The target is the YgaB-like protein from Caldibacillus debilis; the stretch used here may be one domain of it. All structures and outcomes below are computed from models, and no binding has been measured in the laboratory.

Target sequence: MEDPKHTLAYIRSELLRIETMAGTLSAIEKEHFHQLNRFDQRELADLAVEEQNAARQLNAIRTICLSLSQKIGEMLQEEAGSGTSERRNHEAVH

Starting binder sequence: DDDRRELRDLKARVRELRDEFRRGGPIPDEHRQILAEIYERNALLVEVALALIELLEDPDGDGEDERRARNERDFERVDEYARRRLRRRRRFRR

Backbone model:
């Protein structure tokens, strides 16, 4: 069966992948929000509000995924640190 | 836990918005379709995060490969929506 540490490292890596993607997408939505505001048209204002809402959703996703990845990283370090001071970074997922 | 509940609530709200804009609304059709795709993309990211939490809570190996494959498909769908968003943004800017 799979080594539990490999599974935890995989989960942490994927959470960080989500965080990176959500950050990139949030920046795109924020830029589009600013472009829509330059037109200063009422019908575009509703679209701009939804773009800002989408960026906030992405930031909420980032916050949760980053927090979880940090908790998993601490779990991995605590388990290894009690037995070995020579824990290597190359065993961490990147 | 609190993170799982928060993500489930976020997914439900984002999917409701997706469905609202798919069915129609006060926003013109071309913008409405863009918003539905944006909210679908956000919901996919939440779905991947939830699947990772489930894998963390049930790390037994039989379902792991299937969950990883599903998450990778969802990431590919997110990338597809993001690339379409960038192409539409260029057209809108013109």
């Amino acid at each position: 069966m799979e080594d539990p540490k490999h599974t935890l490292a995989y989960i942490r890596s994927e959470l960080l992948r989500i965080e990176t993607m959500a950050g990139t997408l949030s920046a795109i939505e924020k830029e589009h929000f600013h472009q829509l505001n330059r037109f200063d048209q009422r019908e575009l204002a509703d679209l701009a509000v939804e773009e800002q809402n989408a960026a906030r959703q992405l930031n909420a996703i980032r916050t949760i995924c980053l927090s979880l990845s940090q908790k998993i990283g601490e779990m991995l370090q605590e388990e290894a640190g009690s037995g070995t001071s020579e824990r290597r970074n190359h065993e961490a997922v990147h | 836990d609190d993170d799982r509940r928060e993500l489930r609530d976020l997914k439900a709200r984002v999917r409701e918005l997706r469905d609202e804009f798919r069915r129609g609304g006060p926003i013109p059709d071309e913008h409405r379709q863009i918003l539905a795709e944006i909210y679908e993309r956000n919901a996919l990211l939440v779905e991947v995060a939830l699947a990772l939490i489930e894998l963390l809570e049930d790390p037994d190996g039989d379902g792991e490969d299937e969950r990883r494959a599903r998450n990778e498909r969802d990431f590919e769908r997110v990338d597809e929506y993001a690339r379409r968003r960038l192409r539409r943004r260029r057209r809108f800017r013109r």

The starting design is a 94-residue minibinder of three helices, and it sits against a largely helical target surface. On helix 1, L7 and L10 pack on target residues I64, I61 and Q57, while D3 pairs its charge with K71. Helix 2 runs through the middle of the interface: L35, L45, L52 and L56 meet mostly nonpolar target residues, and Y39 and N42 add hydrogen bonds. Helix 3 combines the aromatic F75 with charged residues such as R85 and R89. This design is the first incumbent, and each candidate is compared with the incumbent of the moment.

## Candidate 1: positions 3 and 21

This candidate carries two mutations on helix 1, D to L at position 3 and F to Y at position 21. In the incumbent, D3 packs on I64 and L68 and forms a salt bridge with K71, while F21 packs on E50. Relative to the incumbent, the pair makes the predicted interaction with the target much weaker, and neither mutation is kept. The model settles on no reliable placement, so there are no new contacts to interpret. Losing the charge opposite K71 may contribute, but the two mutations cannot be separated.

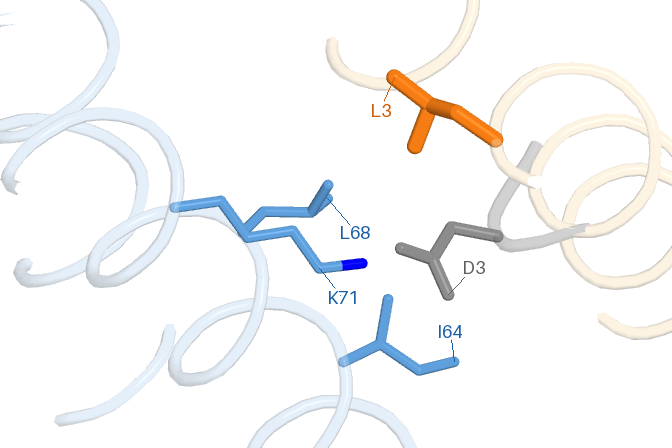
D to L at position 3, with the variant laid onto the earlier design's pose, near target residues I64, L68 and K71 (old side chain gray, new one orange, target blue). Only one of the repeated predictions is pictured each time, with dashes for its possible hydrogen bonds; only those that persist from model to model count as bonds in the text.

## Candidate 2: position 39

The mutation is Y to D at position 39, in helix 2. Y39 hydrogen-bonds to E50, including its backbone, and to N53, and it packs on A54 and Q57. In simulations of the complex, the variant is predicted to bind far less favorably than the incumbent, which stays in place. Again no trustworthy pose emerges. A likely reason is that D gives up the aromatic ring and brings a negative charge close to E50.

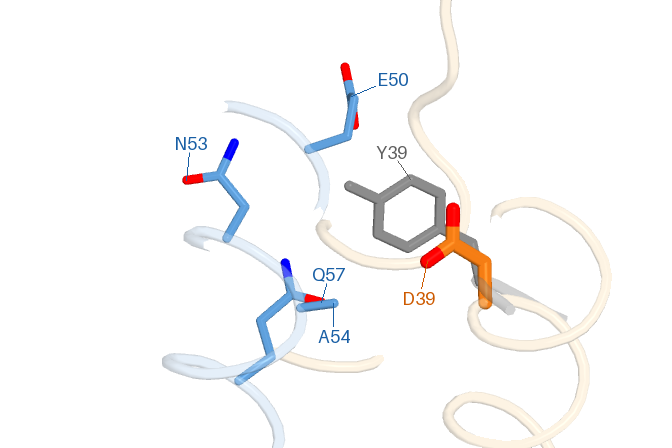
Y to D at position 39, near target residues E50, N53, A54 and Q57.

## Candidate 3: position 62

The mutation is D to F at position 62, in the loop between helices 2 and 3. D62 has no steady contact with the target. The mutation seems to leave predicted affinity intact, and the incumbent is retained. F62 finds no steady contact either, which probably explains why even so large a change in character matters little.

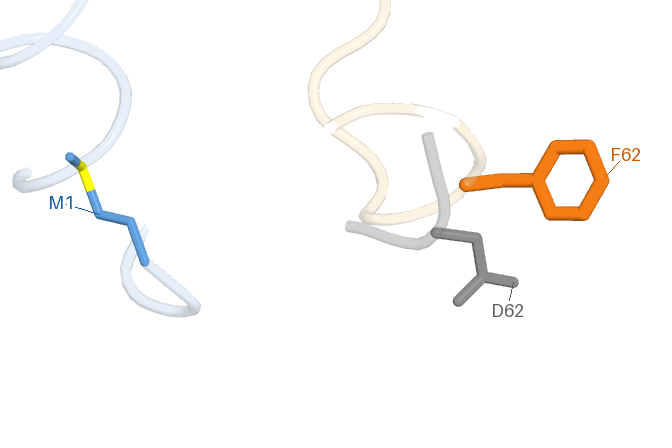
D to F at position 62, with target residue M1 drawn.

## Candidate 4: position 7

The mutation is L to N at position 7, in helix 1, where L7 packs on I64. The prediction is that it probably leaves the binder holding the target less tightly, so L7 remains. N7 has no steady target contact, the modeled pose shifts, and D3 and E6 lose their packing on I64 as well. A polar amide is likely a poor substitute for a nonpolar side chain beside isoleucine.

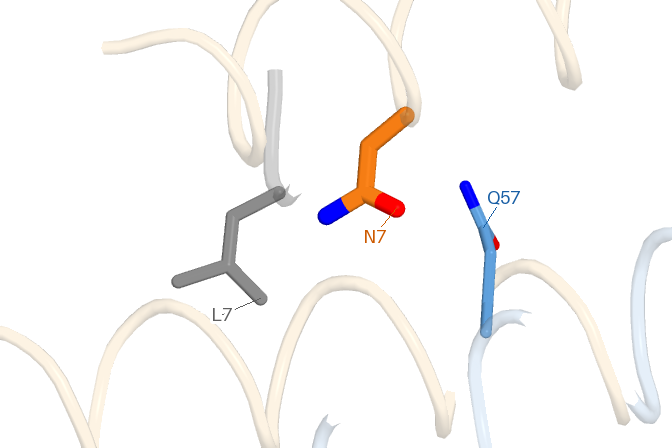
L to N at position 7, with the old binder laid onto the new pose and target residue Q57 drawn.

## Candidate 5: position 3

The mutation is D to F at position 3, tested alone. D3 packs on I64 and L68 and pairs with K71. According to the prediction, the variant binds the target much worse than the incumbent, and D3 stays. The new aromatic side chain still packs on I64 and L68 and adds S67, so packing is not what is missing. The lost salt bridge with K71 is a plausible cause, though Y39 also loses its hydrogen bond to N53.

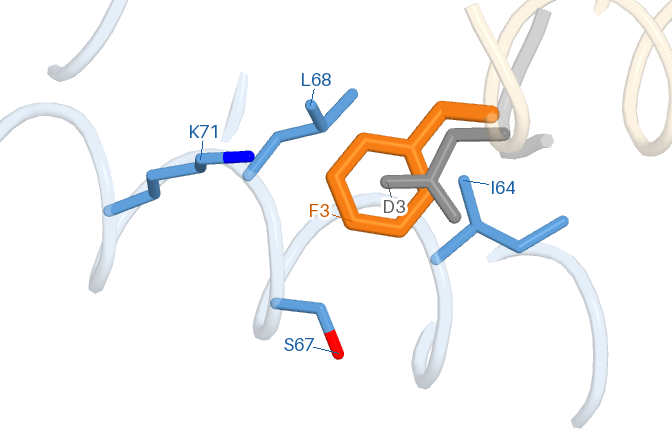
D to F at position 3, near target residues I64, S67, L68 and K71.

## Candidate 6: position 10

The mutation is L to F at position 10, in helix 1. L10 packs on Q57 and I61. Predicted binding worsens sharply, and the incumbent is unchanged. No dependable pose is found, so the contacts cannot show why; the bulkier aromatic ring may simply not fit where leucine does.

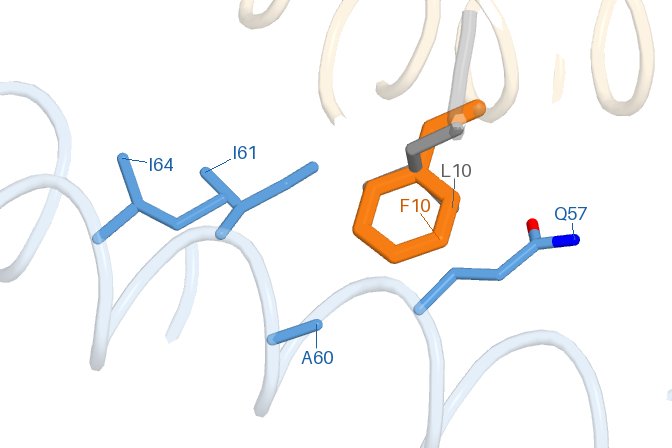
L to F at position 10, near target residues Q57, A60, I61 and I64.

## Candidate 7: position 17

The mutation is L to S at position 17, further along helix 1. L17 only grazes N53 and Q57. Relative to the incumbent, the mutation makes the predicted interaction neither stronger nor weaker, and it is not carried forward. S17 makes the same marginal contacts. With so little contact to begin with, a smaller, polar side chain probably costs little here.

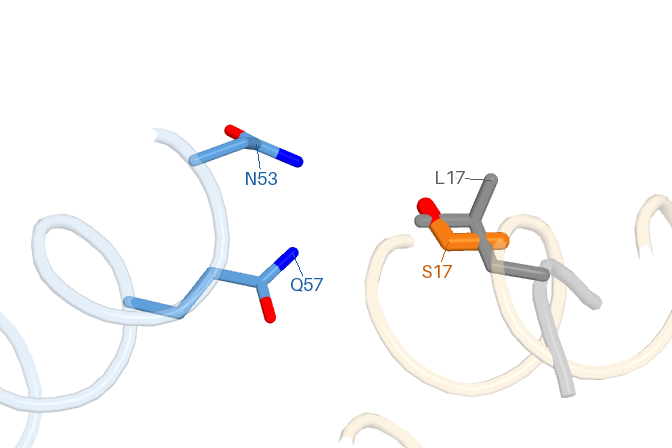
L to S at position 17, near target residues N53 and Q57.

## Candidate 8: position 10

The mutation is L to Q at position 10, where L10 packs on Q57 and I61. In simulations of the complex, the variant is predicted to bind far less favorably than the incumbent, and L10 is kept. The model again gives no reliable pose. Glutamine lacks the bulk of an aromatic ring, but it is polar, which likely suits I61 poorly.

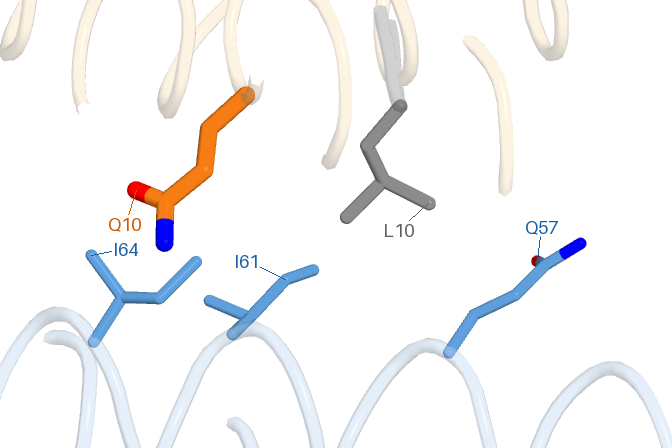
L to Q at position 10, with the variant laid onto the earlier design's pose, near target residues Q57, I61 and I64.

## Candidate 9: position 89

The mutation is R to H at position 89, near the end of helix 3. R89 forms a salt bridge with E31. The mutation seems to leave predicted affinity intact, and the incumbent stands. H89 packs on E31 without the salt bridge, which suggests that this charge pair is not essential.

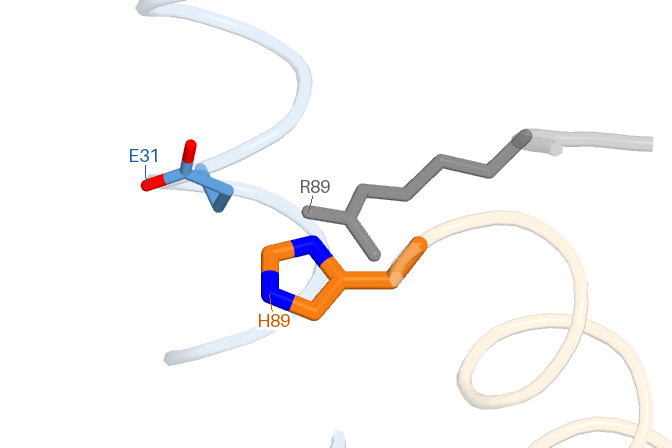
R to H at position 89, with the old binder laid onto the new pose, near target residue E31.

## Candidate 10: position 6

The mutation is E to V at position 6, in helix 1, where E6 packs on I64. The prediction is that it probably leaves the binder holding the target just as tightly, and E6 stays. V6 keeps the packing on I64, and R85 gains packing on I28, but D3 loses both L68 and its salt bridge with K71. A nonpolar side chain suits I64, which may offset those losses.

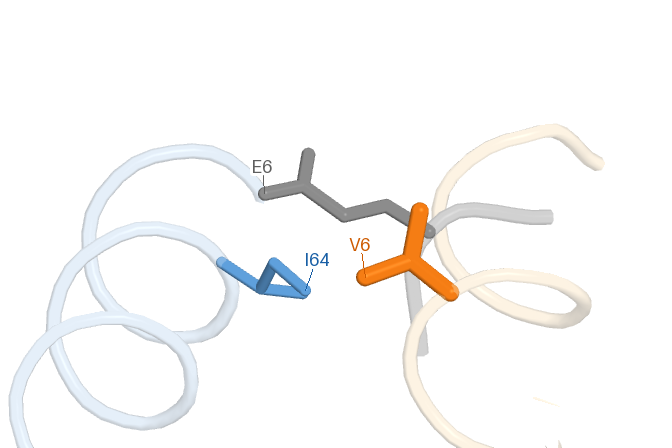
E to V at position 6, near target residue I64.

## Candidate 11: position 68

The mutation is R to L at position 68, in helix 3, where R68 packs on Y10. According to the prediction, the variant binds the target worse than the incumbent, so R68 is kept. The new leucine still packs on Y10, and a close approach between the binder's E64 and the target's E2, both negative, disappears. The listed contacts therefore do not explain the loss; the missing positive charge is one possibility.

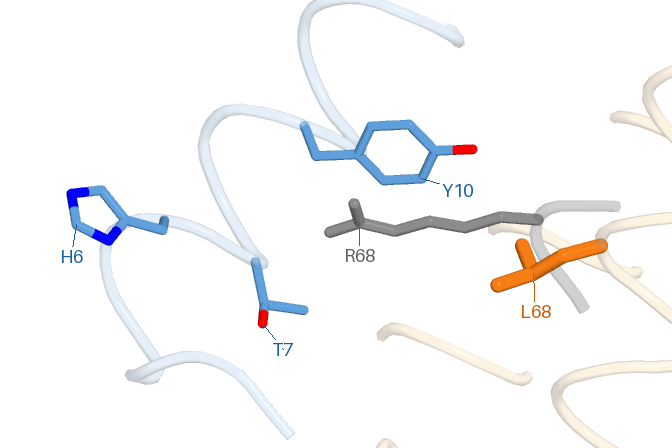
R to L at position 68, near target residues H6, T7 and Y10.

## Candidate 12: position 1

The mutation is D to S at position 1, in the short loop that starts the chain. D1 has no steady target contact. Predicted binding improves, and S1 is carried forward in a new incumbent. S1 touches nothing on the target either. Elsewhere, L55 gains packing on T7, and the binder's E64 no longer sits close to the target's E2, but how position 1 would cause this is unclear.

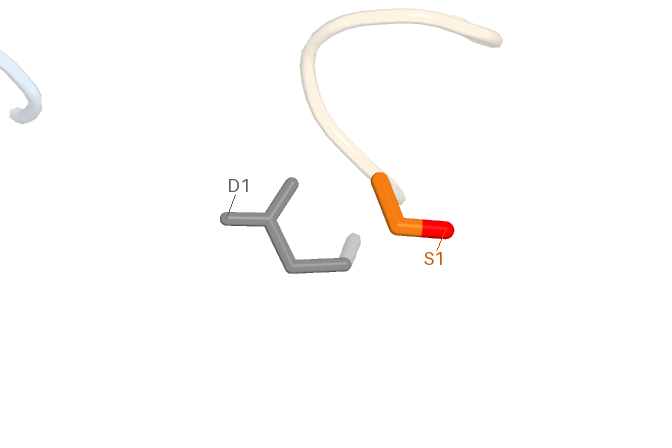
D to S at position 1, with no target residue close enough to be drawn.

## Candidate 13: position 2

The mutation is D to R at position 2, at the start of helix 1. D2 has no steady target contact. Relative to the incumbent, the mutation makes the predicted interaction neither stronger nor weaker, and D2 remains. R2 makes no steady contact, so reversing the charge probably has little to act on.

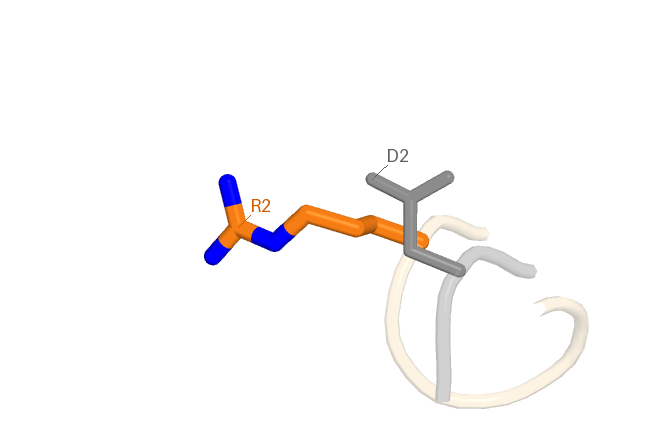
D to R at position 2, with no target residue close enough to be drawn.

## Candidate 14: position 27

The mutation is I to M at position 27, in the loop between helices 1 and 2. In the incumbent, I27 packs on L47. In simulations of the complex, the variant is predicted to bind more favorably than the incumbent, and M27 is carried forward alongside S1. M27 packs on D46, while H31 gains E43 and I38 gains E51. The longer, more flexible side chain may settle better here.

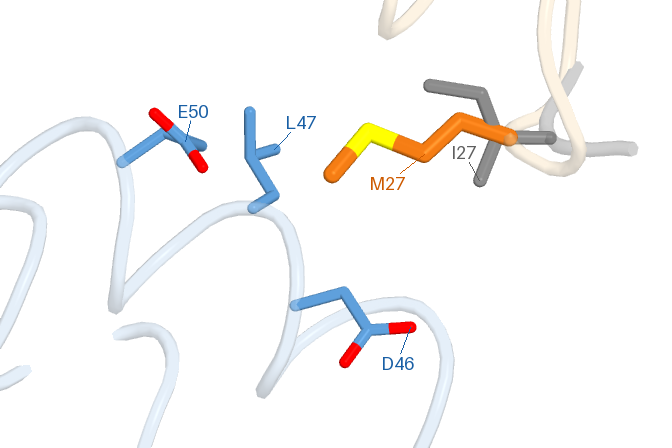
I to M at position 27, with the old binder laid onto the new pose, near target residues D46, L47 and E50.

## Candidate 15: positions 42 and 89

Two mutations come together: N to M at position 42, in helix 2, and R to L at position 89, in helix 3. N42 hydrogen-bonds to Q57 and to the backbone of A54 and packs on L58; R89 forms a salt bridge with E31. The pair seems to enhance predicted affinity, and both are carried forward. M42 packs on A54, Q57, L58 and I61. L89 packs on I28, E31 and H32, and its backbone hydrogen-bonds to Q35. Added nonpolar contact likely outweighs the lost polar ones, but the shares of the two mutations are unknown.

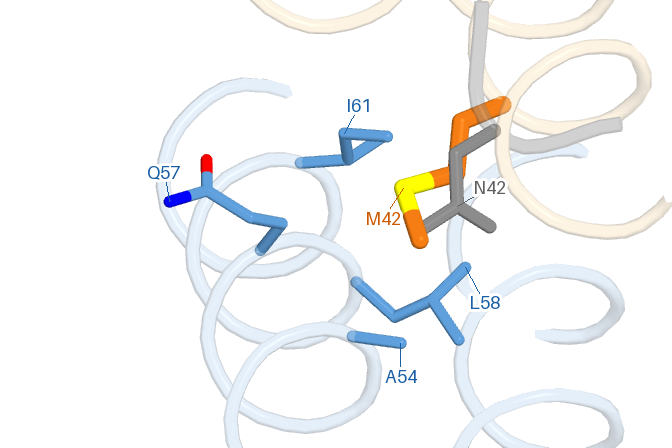
N to M at position 42, near target residues A54, Q57, L58 and I61.

## Candidate 16: position 60

The mutation is D to G at position 60, in the loop before helix 3. D60 has no steady target contact. The prediction is that it probably leaves the binder holding the target just as tightly, and D60 stays. G60 no more than brushes M1, so there is little interaction to gain or lose.

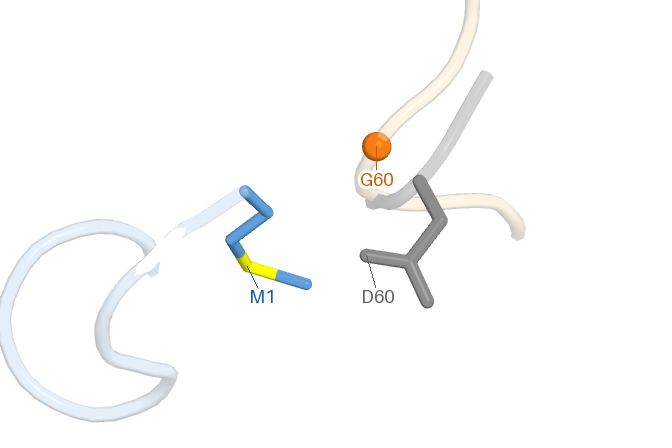
D to G at position 60, near target residue M1.

## Candidate 17: positions 48 and 89

The two mutations are V to M at position 48, in helix 2, and L to Y at position 89. V48 packs on I18; L89 packs on I28, E31 and H32, with its backbone hydrogen-bonded to Q35. According to the prediction, the variant binds the target no differently from the incumbent, which is retained. M48 still packs on I18. Y89 hydrogen-bonds to E31 and packs on E31 and Q35, but loses I28 and H32. Gains and losses may roughly cancel.

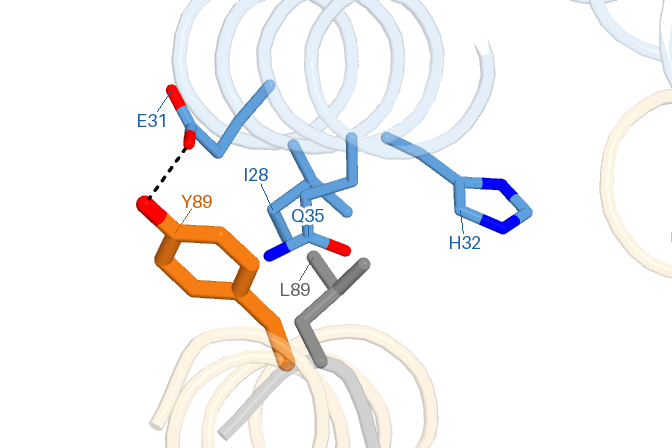
L to Y at position 89, near target residues I28, E31, H32 and Q35.

## The best design

The overall best is the incumbent from candidate 15, with S1, M27, M42 and L89. It is predicted to bind far better than the starting design.

Final binder sequence: SDDRRELRDLKARVRELRDEFRRGGPMPDEHRQILAEIYERMALLVEVALALIELLEDPDGDGEDERRARNERDFERVDEYARRRLRRLRRFRR

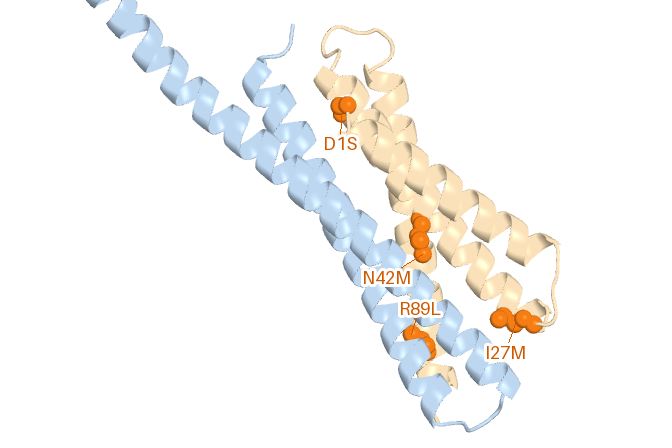
The whole final complex, with the target pale blue, the binder pale orange and the side chains that differ from the start as orange spheres.

## What this target wants from a binder

The predictions favor a nonpolar core along helices 1 and 2. Leucine is the best choice tried at positions 7 and 10, facing I64 and I61: asparagine weakens position 7, and both phenylalanine and glutamine fare badly at position 10. Position 39 favors tyrosine over aspartate beside E50. Methionine suits position 27 near D46 and L47, and probably position 42 against A54, Q57, L58 and I61, although it was tested there only together with L89.

Charge matters in places. Position 3 favors aspartate near K71, yet the E to V result at position 6 shows that predicted binding can hold without that salt bridge. Position 68 favors arginine near Y10, for reasons the contacts leave open. Position 89 is tolerant: histidine matches arginine, and leucine and tyrosine both appear in well-ranked pairs.

What to avoid is polar or oversized replacements in the helix 1 core, and probably new negative charge near E50. Positions 2, 17, 60 and 62, which have little target contact, offer little to gain from the changes tried; position 1 is a reminder that a site without contacts can still shift the prediction.